# A nanobody against the copper chaperone PCu(A)C

The starting design was a 117-residue nanobody that sat against strands and loops of the copper chaperone PCu(A)C from Guyparkeria, using its three CDR loops and part of its framework.

Target sequence, possibly a single domain of the protein: MQAAELQVSEPWVALAPPGAHATAGFMELHNPGDEPVDLVAADADGFDAVELHRSVNENGMHRMIEQERITVPAGGSVRLAPGGYHVMLIGIQRELAEGENVTLELTLADGSRQTVDAPVTPRGQAMGSHDSGHGHEH

Starting nanobody: EVQLVESGGGLVQPGGSLTLSCAASGFDIGGWASAWYRQAPGKKRELVAFILFGFLIYYMDSVKGRFTISRDNAKNSVYLQMNSLRAEDTAVYYCAAVTNSKGSVSWGQGTLVTVSS

Folding the sequences together gives this model.
Amino acid sequence: MQAAELQVSEPWVALAPPGAHATAGFMELHNPGDEPVDLVAADADGFDAVELHRSVNENGMHRMIEQERITVPAGGSVRLAPGGYHVMLIGIQRELAEGENVTLELTLADGSRQTVDAPVTPRGQAMGSHDSGHGHEH
Amino acid sequence: EVQLVESGGGLVQPGGSLTLSCAASGFDIGGWASAWYRQAPGKKRELVAFILFGFLIYYMDSVKGRFTISRDNAKNSVYLQMNSLRAEDTAVYYCAAVTNSKGSVSWGQGTLVTVSS
């Protein structure tokens, strides 16, 4: 029995304004397998809800559209990054601090689950980092 | 010195509109998270909307479709367009923003919005 698996790199969660009850998570997903893999859900302790979203620009207006799934092609990659796909973290039950980790649990279409530790940072690697691989702060 | 200054509050009838402005100085607002909060008398401060990185936008459920957050990087400002206002939107509205890579936050002084017939 072979469970689907994604390789996760550069995970992070945006530091939201204080008292904010929502923020967003980002990462790169690589599918080393020979069949497409669908990410269908995510969860995170300390949040009421976690949703998969995609940002779109329609006539100069930015909107976020909830996604039923994010498909990672066989042998391919999908980047969850500012301006595109992301994990929306809603109902923050605890205050998040810079450098703290949020543990995300990803659920794939075959029911398999993967855990990802994402550091909270005020600005992500994709926005201004020149040091690729900045995934955790210690 | 880092500052956020709100303006645009006032008295408006139900169904009316207001535009709130928040002018930032001492840092570049465009690279960081910005938000609008509100606090009604006797209530906890609650997040109304935020904008991360100029594109990732969130609204609380009760204002979706009525309020629009936006940012003008050239004016170093963030805005909240409030349409179809209701009595329950009455509150002091606060602008807040992350101001540096250490996650420091600045708050504005607040601007009062009163929705009353």
């Amino acid at each position: 029995m072979q469970a689907a698996e994604l390789q996760v790199s550069e995970p992070w969660v945006a530091l939201a304004p204080p008292g904010a009850h929502a923020t967003a998570g980002f990462m790169e997903l690589h599918n080393p397998g020979d069949e497409p893999v669908d990410l269908v859900a995510a969860d995170a302790d300390g949040f009421d809800a976690v949703e998969l979203h995609r940002s779109v620009n329609e006539n100069g207006m930015h909107r976020m559209i909830e996604q039923e799934r994010i498909t990672v092609p066989a042998g391919g990659s999908v980047r969850l990054a500012p301006g595109g796909y992301h994990v929306m973290l809603i109902g923050i039950q605890r205050e998040l601090a810079e450098g703290e980790n949020v543990t995300l649990e990803l659920t794939l279409a075959d029911g398999s689950r993967q855990t990802v530790d994402a550091p909270v940072t005020p600005r992500g690697q994709a926005m201004g980092s020149h040091d690729s691989g900045h995934g955790h702060e210690h | 010195e880092v500052q956020l200054v709100e303006s645009g509050g006032g008295l408006v009838q139900p169904g009316g509109s207001l535009t709130l402005s928040c002018a930032a100085s001492g840092f570049d607002i465009g690279g960081w998270a910005s938000a609008w909060y509100r606090q009604a008398p006797g209530k906890k401060r609650e997040l109304v909307a935020f904008i991360l990185f100029g594109f990732l936008i969130y609204y609380m459920d009760s204002v979706k479709g009525r309020f629009t957050i936006s940012r003008d990087n050239a004016k170093n400002s963030v805005y909240l367009q409030m349409n179809s206002l209701r009595a329950e939107d009455t509150a002091v509205y606060y602008c807040a923003a992350v101001t540096n890579s250490k996650g420091s936050v600045s708050w504005g002084q607040g601007t009062l919005v009163t929705v009353s017939s």

Residues are numbered sequentially along each chain, not by an antibody scheme. In CDR2, F53, F55, L56 and Y58 covered a largely nonpolar target surface that included W12, F26, M64, P82 and M88. In CDR1, W32 lay against the target's P122 and R123, while framework residues Y37 and L47 met the target loop around P18 and A20. All structures and binding outcomes described here were predicted by computer, and none was measured.

## The CDR2 edge at target H21

The first step was Y58M. The binder's tyrosine had hydrogen-bonded to the target's H21 and rested against H21, A22 and M88. The result was a predicted gain, and the edit was carried forward. Methionine stayed against H21 and M88 without the hydrogen bond, while the binder's F53 lost touch with target M127. A flexible nonpolar chain may suit this spot well enough to make that bond dispensable.

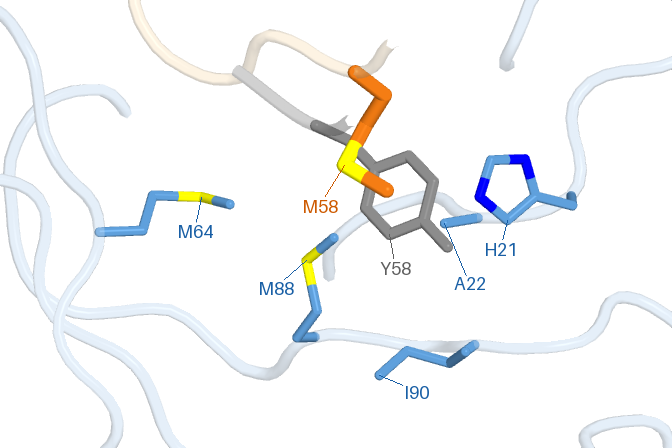
Y58M beside target H21, A22 and M88, with the old side chain gray, the new one orange and target residues blue. The close-ups each come from a single predicted structure, whose polar contacts are dashed; the text counts only contacts that most of the models share.

## Around the target's proline-bearing loops

G31A added a methyl group in CDR1, where glycine had only grazed the target's P122 and R123. Computed binding stayed about level with the best design so far, and the edit was not kept. Alanine found no lasting partner, which may explain the indifference, although the binder's L47 picked up target G19.

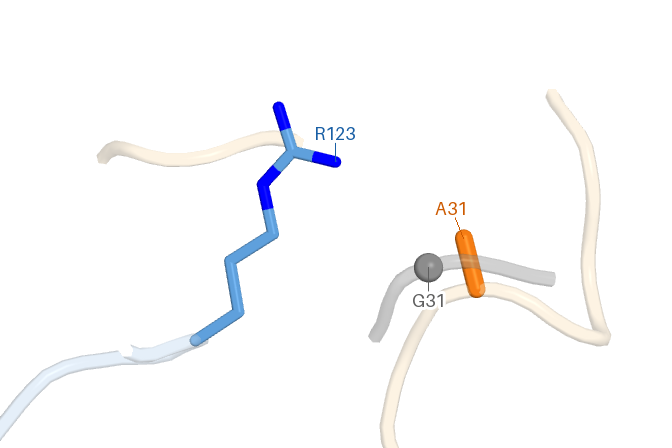
G31A near the target's R123.

F50E put glutamate in place of a CDR2 ring that lay on the target's P17 and A20. Computed binding went down sharply. The complex could no longer be placed with confidence, so its new contacts are unknown. Plausibly the edit both removed a good partner for proline and forced a charge against a nonpolar patch.

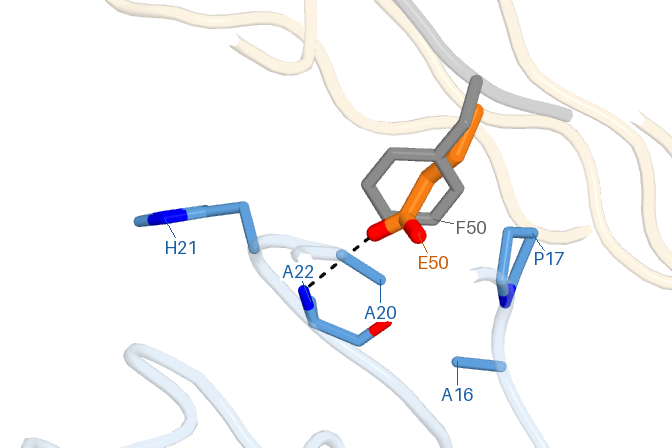
F50E beside the target stretch from A16 to A22.

In CDR3, G103R replaced a glycine that had brushed the target's L15 and P122. Predicted binding was essentially unchanged, and glycine stayed. Arginine made no persistent contact, though the binder's V98 now reached target P17. The long side chain probably remained in solvent.

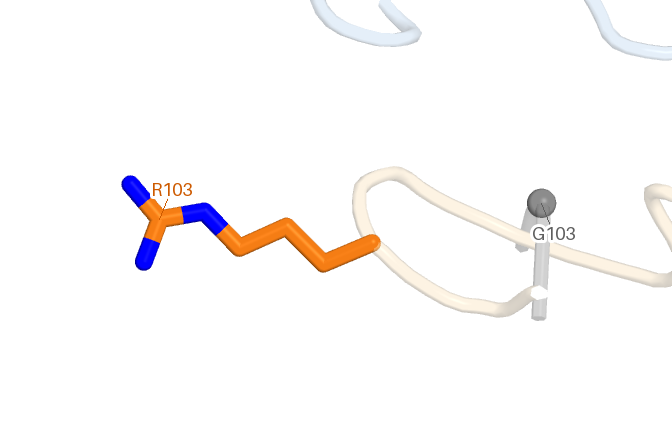
G103R, with the old binder superimposed on the new pose.

W32Y shrank the CDR1 aromatic that rested on the target's P122 and R123. It brought neither a predicted gain nor a loss, and was set aside. Tyrosine held the same partners, and the binder's L47 gained target G19. In this design, the smaller ring seemed an adequate substitute.

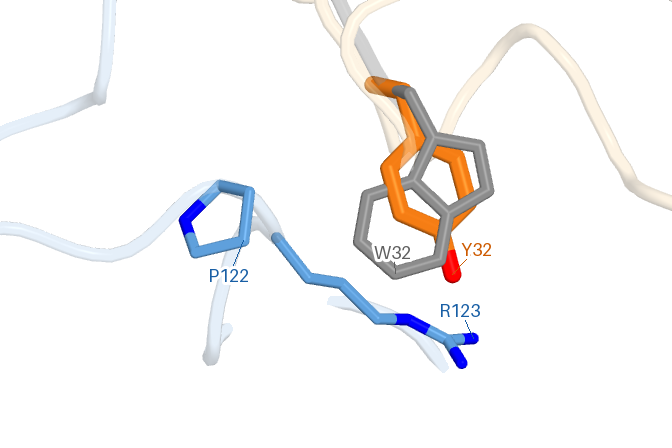
W32Y next to the target's P122 and R123.

V98L lengthened a CDR3 side chain that had scarcely reached target P122. Computed binding held steady, so valine remained. Leucine settled against target L15, and the binder's L47 again met target G19, but these additions apparently offered no net benefit.

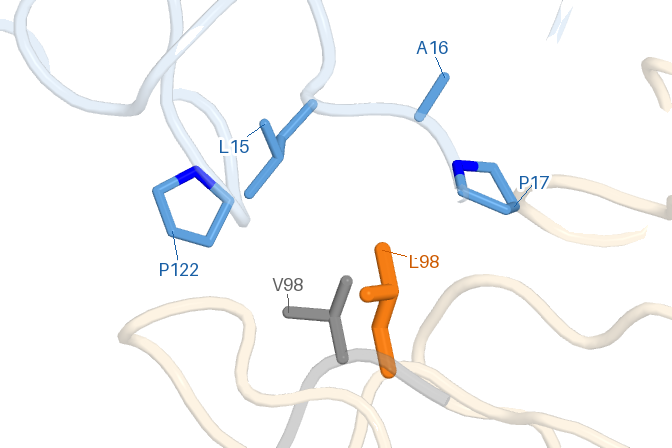
V98L among the target's L15, A16, P17 and P122.

W32I exchanged the ring lying on target P122 and R123 for a branched aliphatic chain. It was predicted to leave binding much as it was, and was not adopted. Isoleucine only skimmed P122, and the binder's Y37 no longer rested on target P18. However, the binder's L47, M58 and V98 gained target G19, A22 and P17, respectively, perhaps making up the difference.

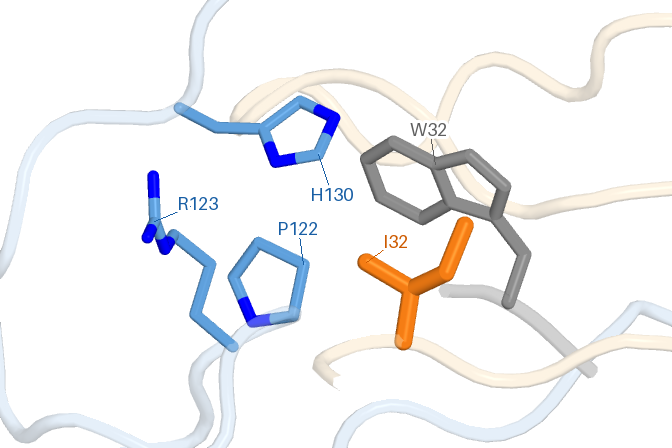
W32I with the target's P122, R123 and H130.

## The margins of CDR2 and CDR3

Y59F removed a hydroxyl from a CDR2 residue in faint contact with target H21. Computed binding hardly moved, and tyrosine was retained. Phenylalanine was just as marginal to H21, suggesting that the hydroxyl had little role at the interface.

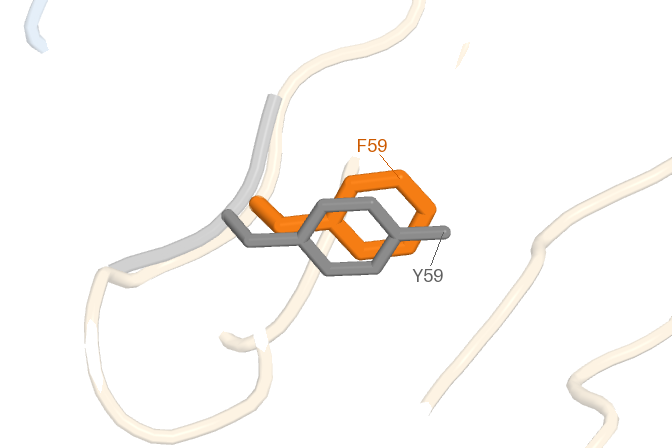
The old and new binder side chains of Y59F.

G103Y placed a ring at the CDR3 glycine that lightly touched target L15 and P122. The edit was predicted to impair binding. Tyrosine lay against the target's E98 and P122, so added contact was no guarantee of improvement. Since arginine had been tolerated, losing glycine was an unlikely cause by itself. The rigid ring may have crowded the site or screened E98 from water.

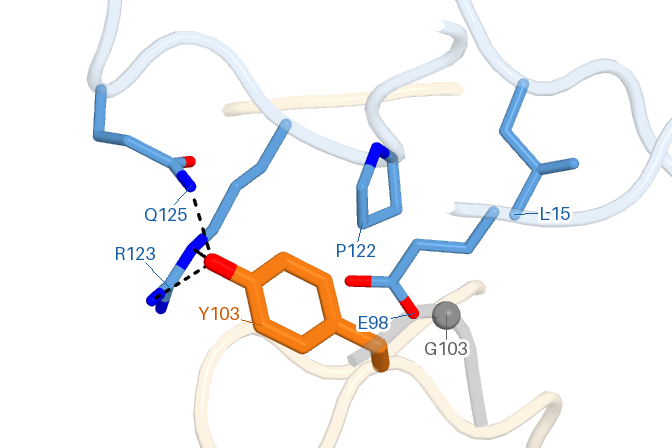
G103Y near the target's L15, E98, P122 and R123.

I57P introduced proline into CDR2, where isoleucine had made only glancing contact with target M64. Computed binding went up, and this variant, which also carried M58, became the best design so far. Proline sat against target H62. The binder's L56 and M58 gained target F26 and A22, respectively, while its Y37 eased off target P18. Proline restricts the backbone and may have held the neighboring side chains in a favorable arrangement.

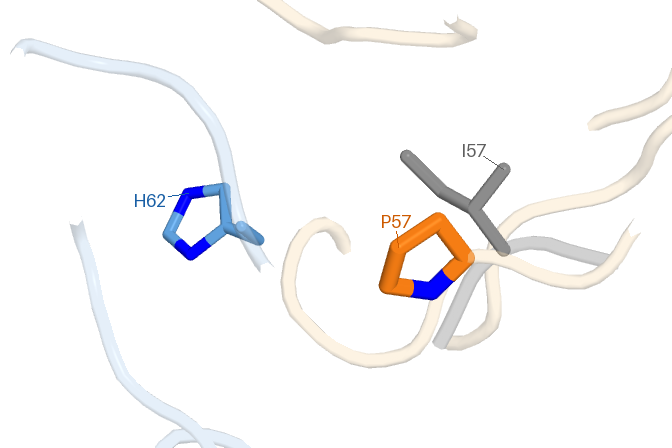
I57P beside the target's H62.

S101Q extended a polar CDR3 residue that had hovered at the edge of target E98 and P122. It was predicted to improve binding, and joined Y58M and I57P in the best design so far. Glutamine hydrogen-bonded to target T121 and to the backbone of R123, and also lay along R123. Its longer reach probably brought an amide to partners that serine could not engage.

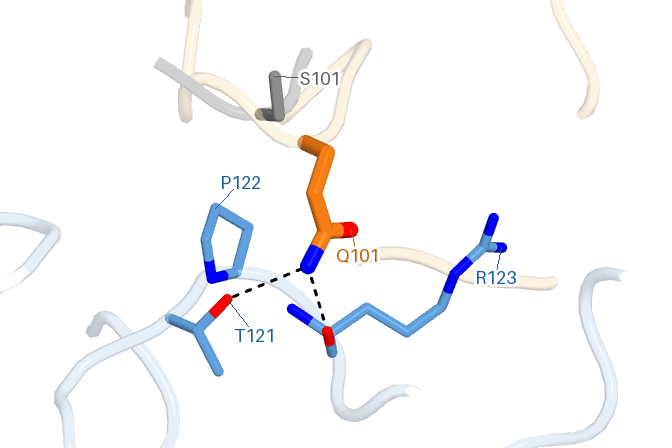
S101Q alongside the target's T121, P122 and R123.

## CDR2 leucines over the target's strands

L56T put a shorter, more polar residue where leucine had nestled against the target's M64 and H86. A predicted loss followed. Threonine kept only M64. The binder's F55 traded target H62 and G83 for A24 and H86, and its F53 left target F26. Leucine's bulk seemed to fill this space and help position the nearby rings.

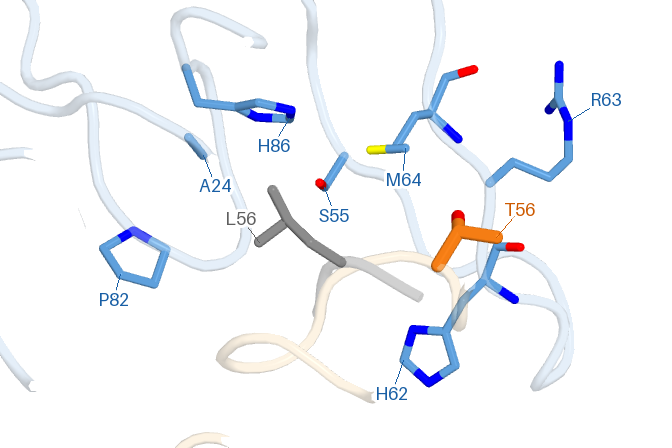
L56T among target residues including A24, H62, M64 and H86.

L52N swapped a leucine resting on target A14 for an amide of similar size. The predicted loss was large. Asparagine hardly reached A14, and the binder's F53, F55 and Q101 lost their packing with target F26, G83 and R123, respectively, although its L47 gained target G19. A polar group facing alanine's methyl would give up water for little return, which may have loosened the wider interface.

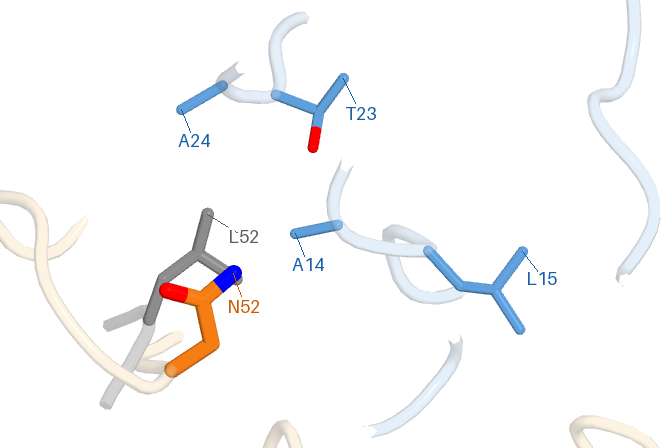
L52N with the target's A14, L15, T23 and A24.

## Aromatic rings facing target P122 and R123

W32E replaced the tryptophan covering target P122 and R123 with an acid. Computed binding went down. Glutamate merely brushed P122, and no salt bridge to R123 appeared. A nearby opposite charge seemingly could not repay the loss of broad ring contact.

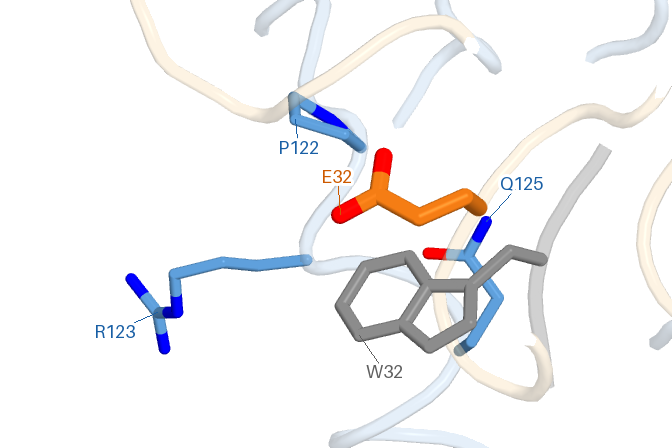
W32E near the target's P122, R123 and Q125.

W32Y was then tried in the design containing P57 and Q101, where tryptophan still lay on target P122 and R123. This time it was predicted to impair binding. Tyrosine kept R123 alone, and the binder's Q101 stopped lying against that arginine, while its L52 gained target T23. Binder positions 32 and 101 now shared a target loop, which may explain why an edit tolerated earlier had become costly.

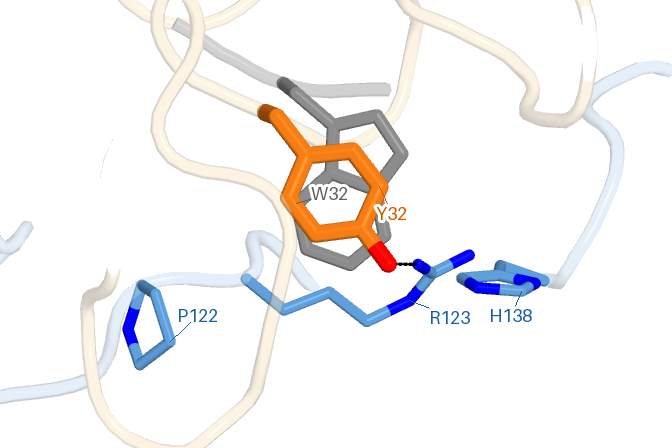
W32Y with the target's P122, R123 and H138.

F53D put aspartate at a CDR2 position whose ring touched the target's W12, A14, F26, P82, P122, R123 and M127. Computed binding went down steeply. The nanobody shifted on the target, leaving aspartate against P82 with a backbone hydrogen bond to R123. The binder's W32 came away from target P122 and R123, and its Q101 lost packing with R123, while its V98 met target L15 and P17. A small charged group probably could not replace the ring as a hydrophobic anchor.

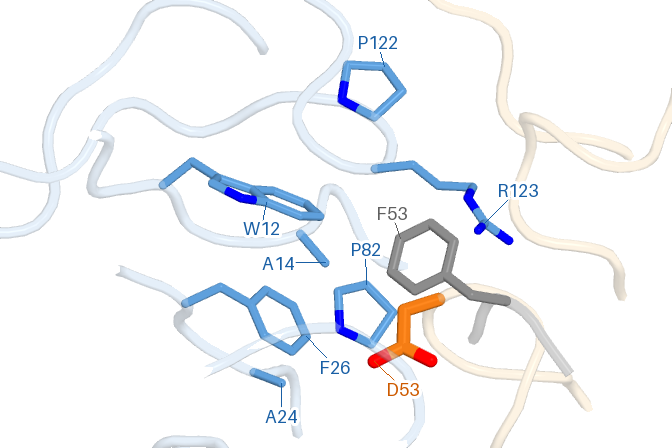
F53D amid target residues including W12, A14, F26, P82 and R123.

## The interface as a whole

The best design overall combined Y58M, I57P and S101Q. It showed a large predicted gain over the start, although confidence in its modelled interface was only moderate.

Final nanobody: EVQLVESGGGLVQPGGSLTLSCAASGFDIGGWASAWYRQAPGKKRELVAFILFGFLPMYMDSVKGRFTISRDNAKNSVYLQMNSLRAEDTAVYYCAAVTNQKGSVSWGQGTLVTVSS

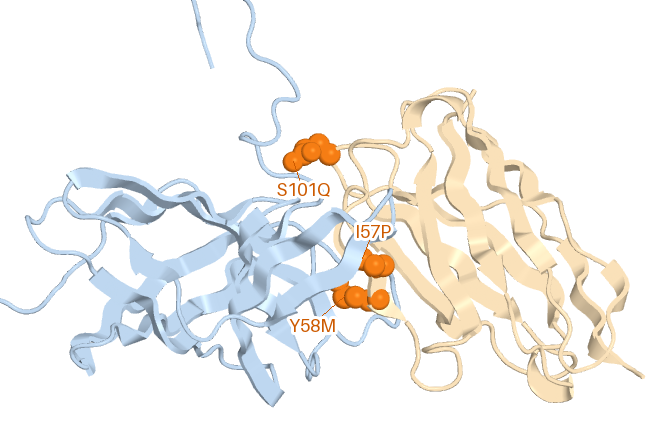
The final complex, with the target pale blue, the binder pale orange and the side chains changed by Y58M, I57P and S101Q as orange spheres.

The predictions favor a binder with a nonpolar CDR2: aromatic F53 on the target's W12, A14 and F26, aromatic F50 on target P17 and A20, L52 over target A14, and L56 against target M64 and H86. Beside these, they favor proline at binder position 57, flexible methionine at 58, and a glutamine at 101 long enough to hydrogen-bond with target T121 and R123. In that setting, tryptophan was the preferred residue among those tried at position 32. The binder's A35, Y37, L47 and F55 also made contacts but were never varied.

The predictions argue most strongly against acids at binder positions 50 and 53 and a polar amide at 52. They also disfavor threonine at 56, glutamate or tyrosine at 32 in the final design, and tyrosine at 103. Modest edits at the peripheral positions 31, 59 and 98 made little computed difference.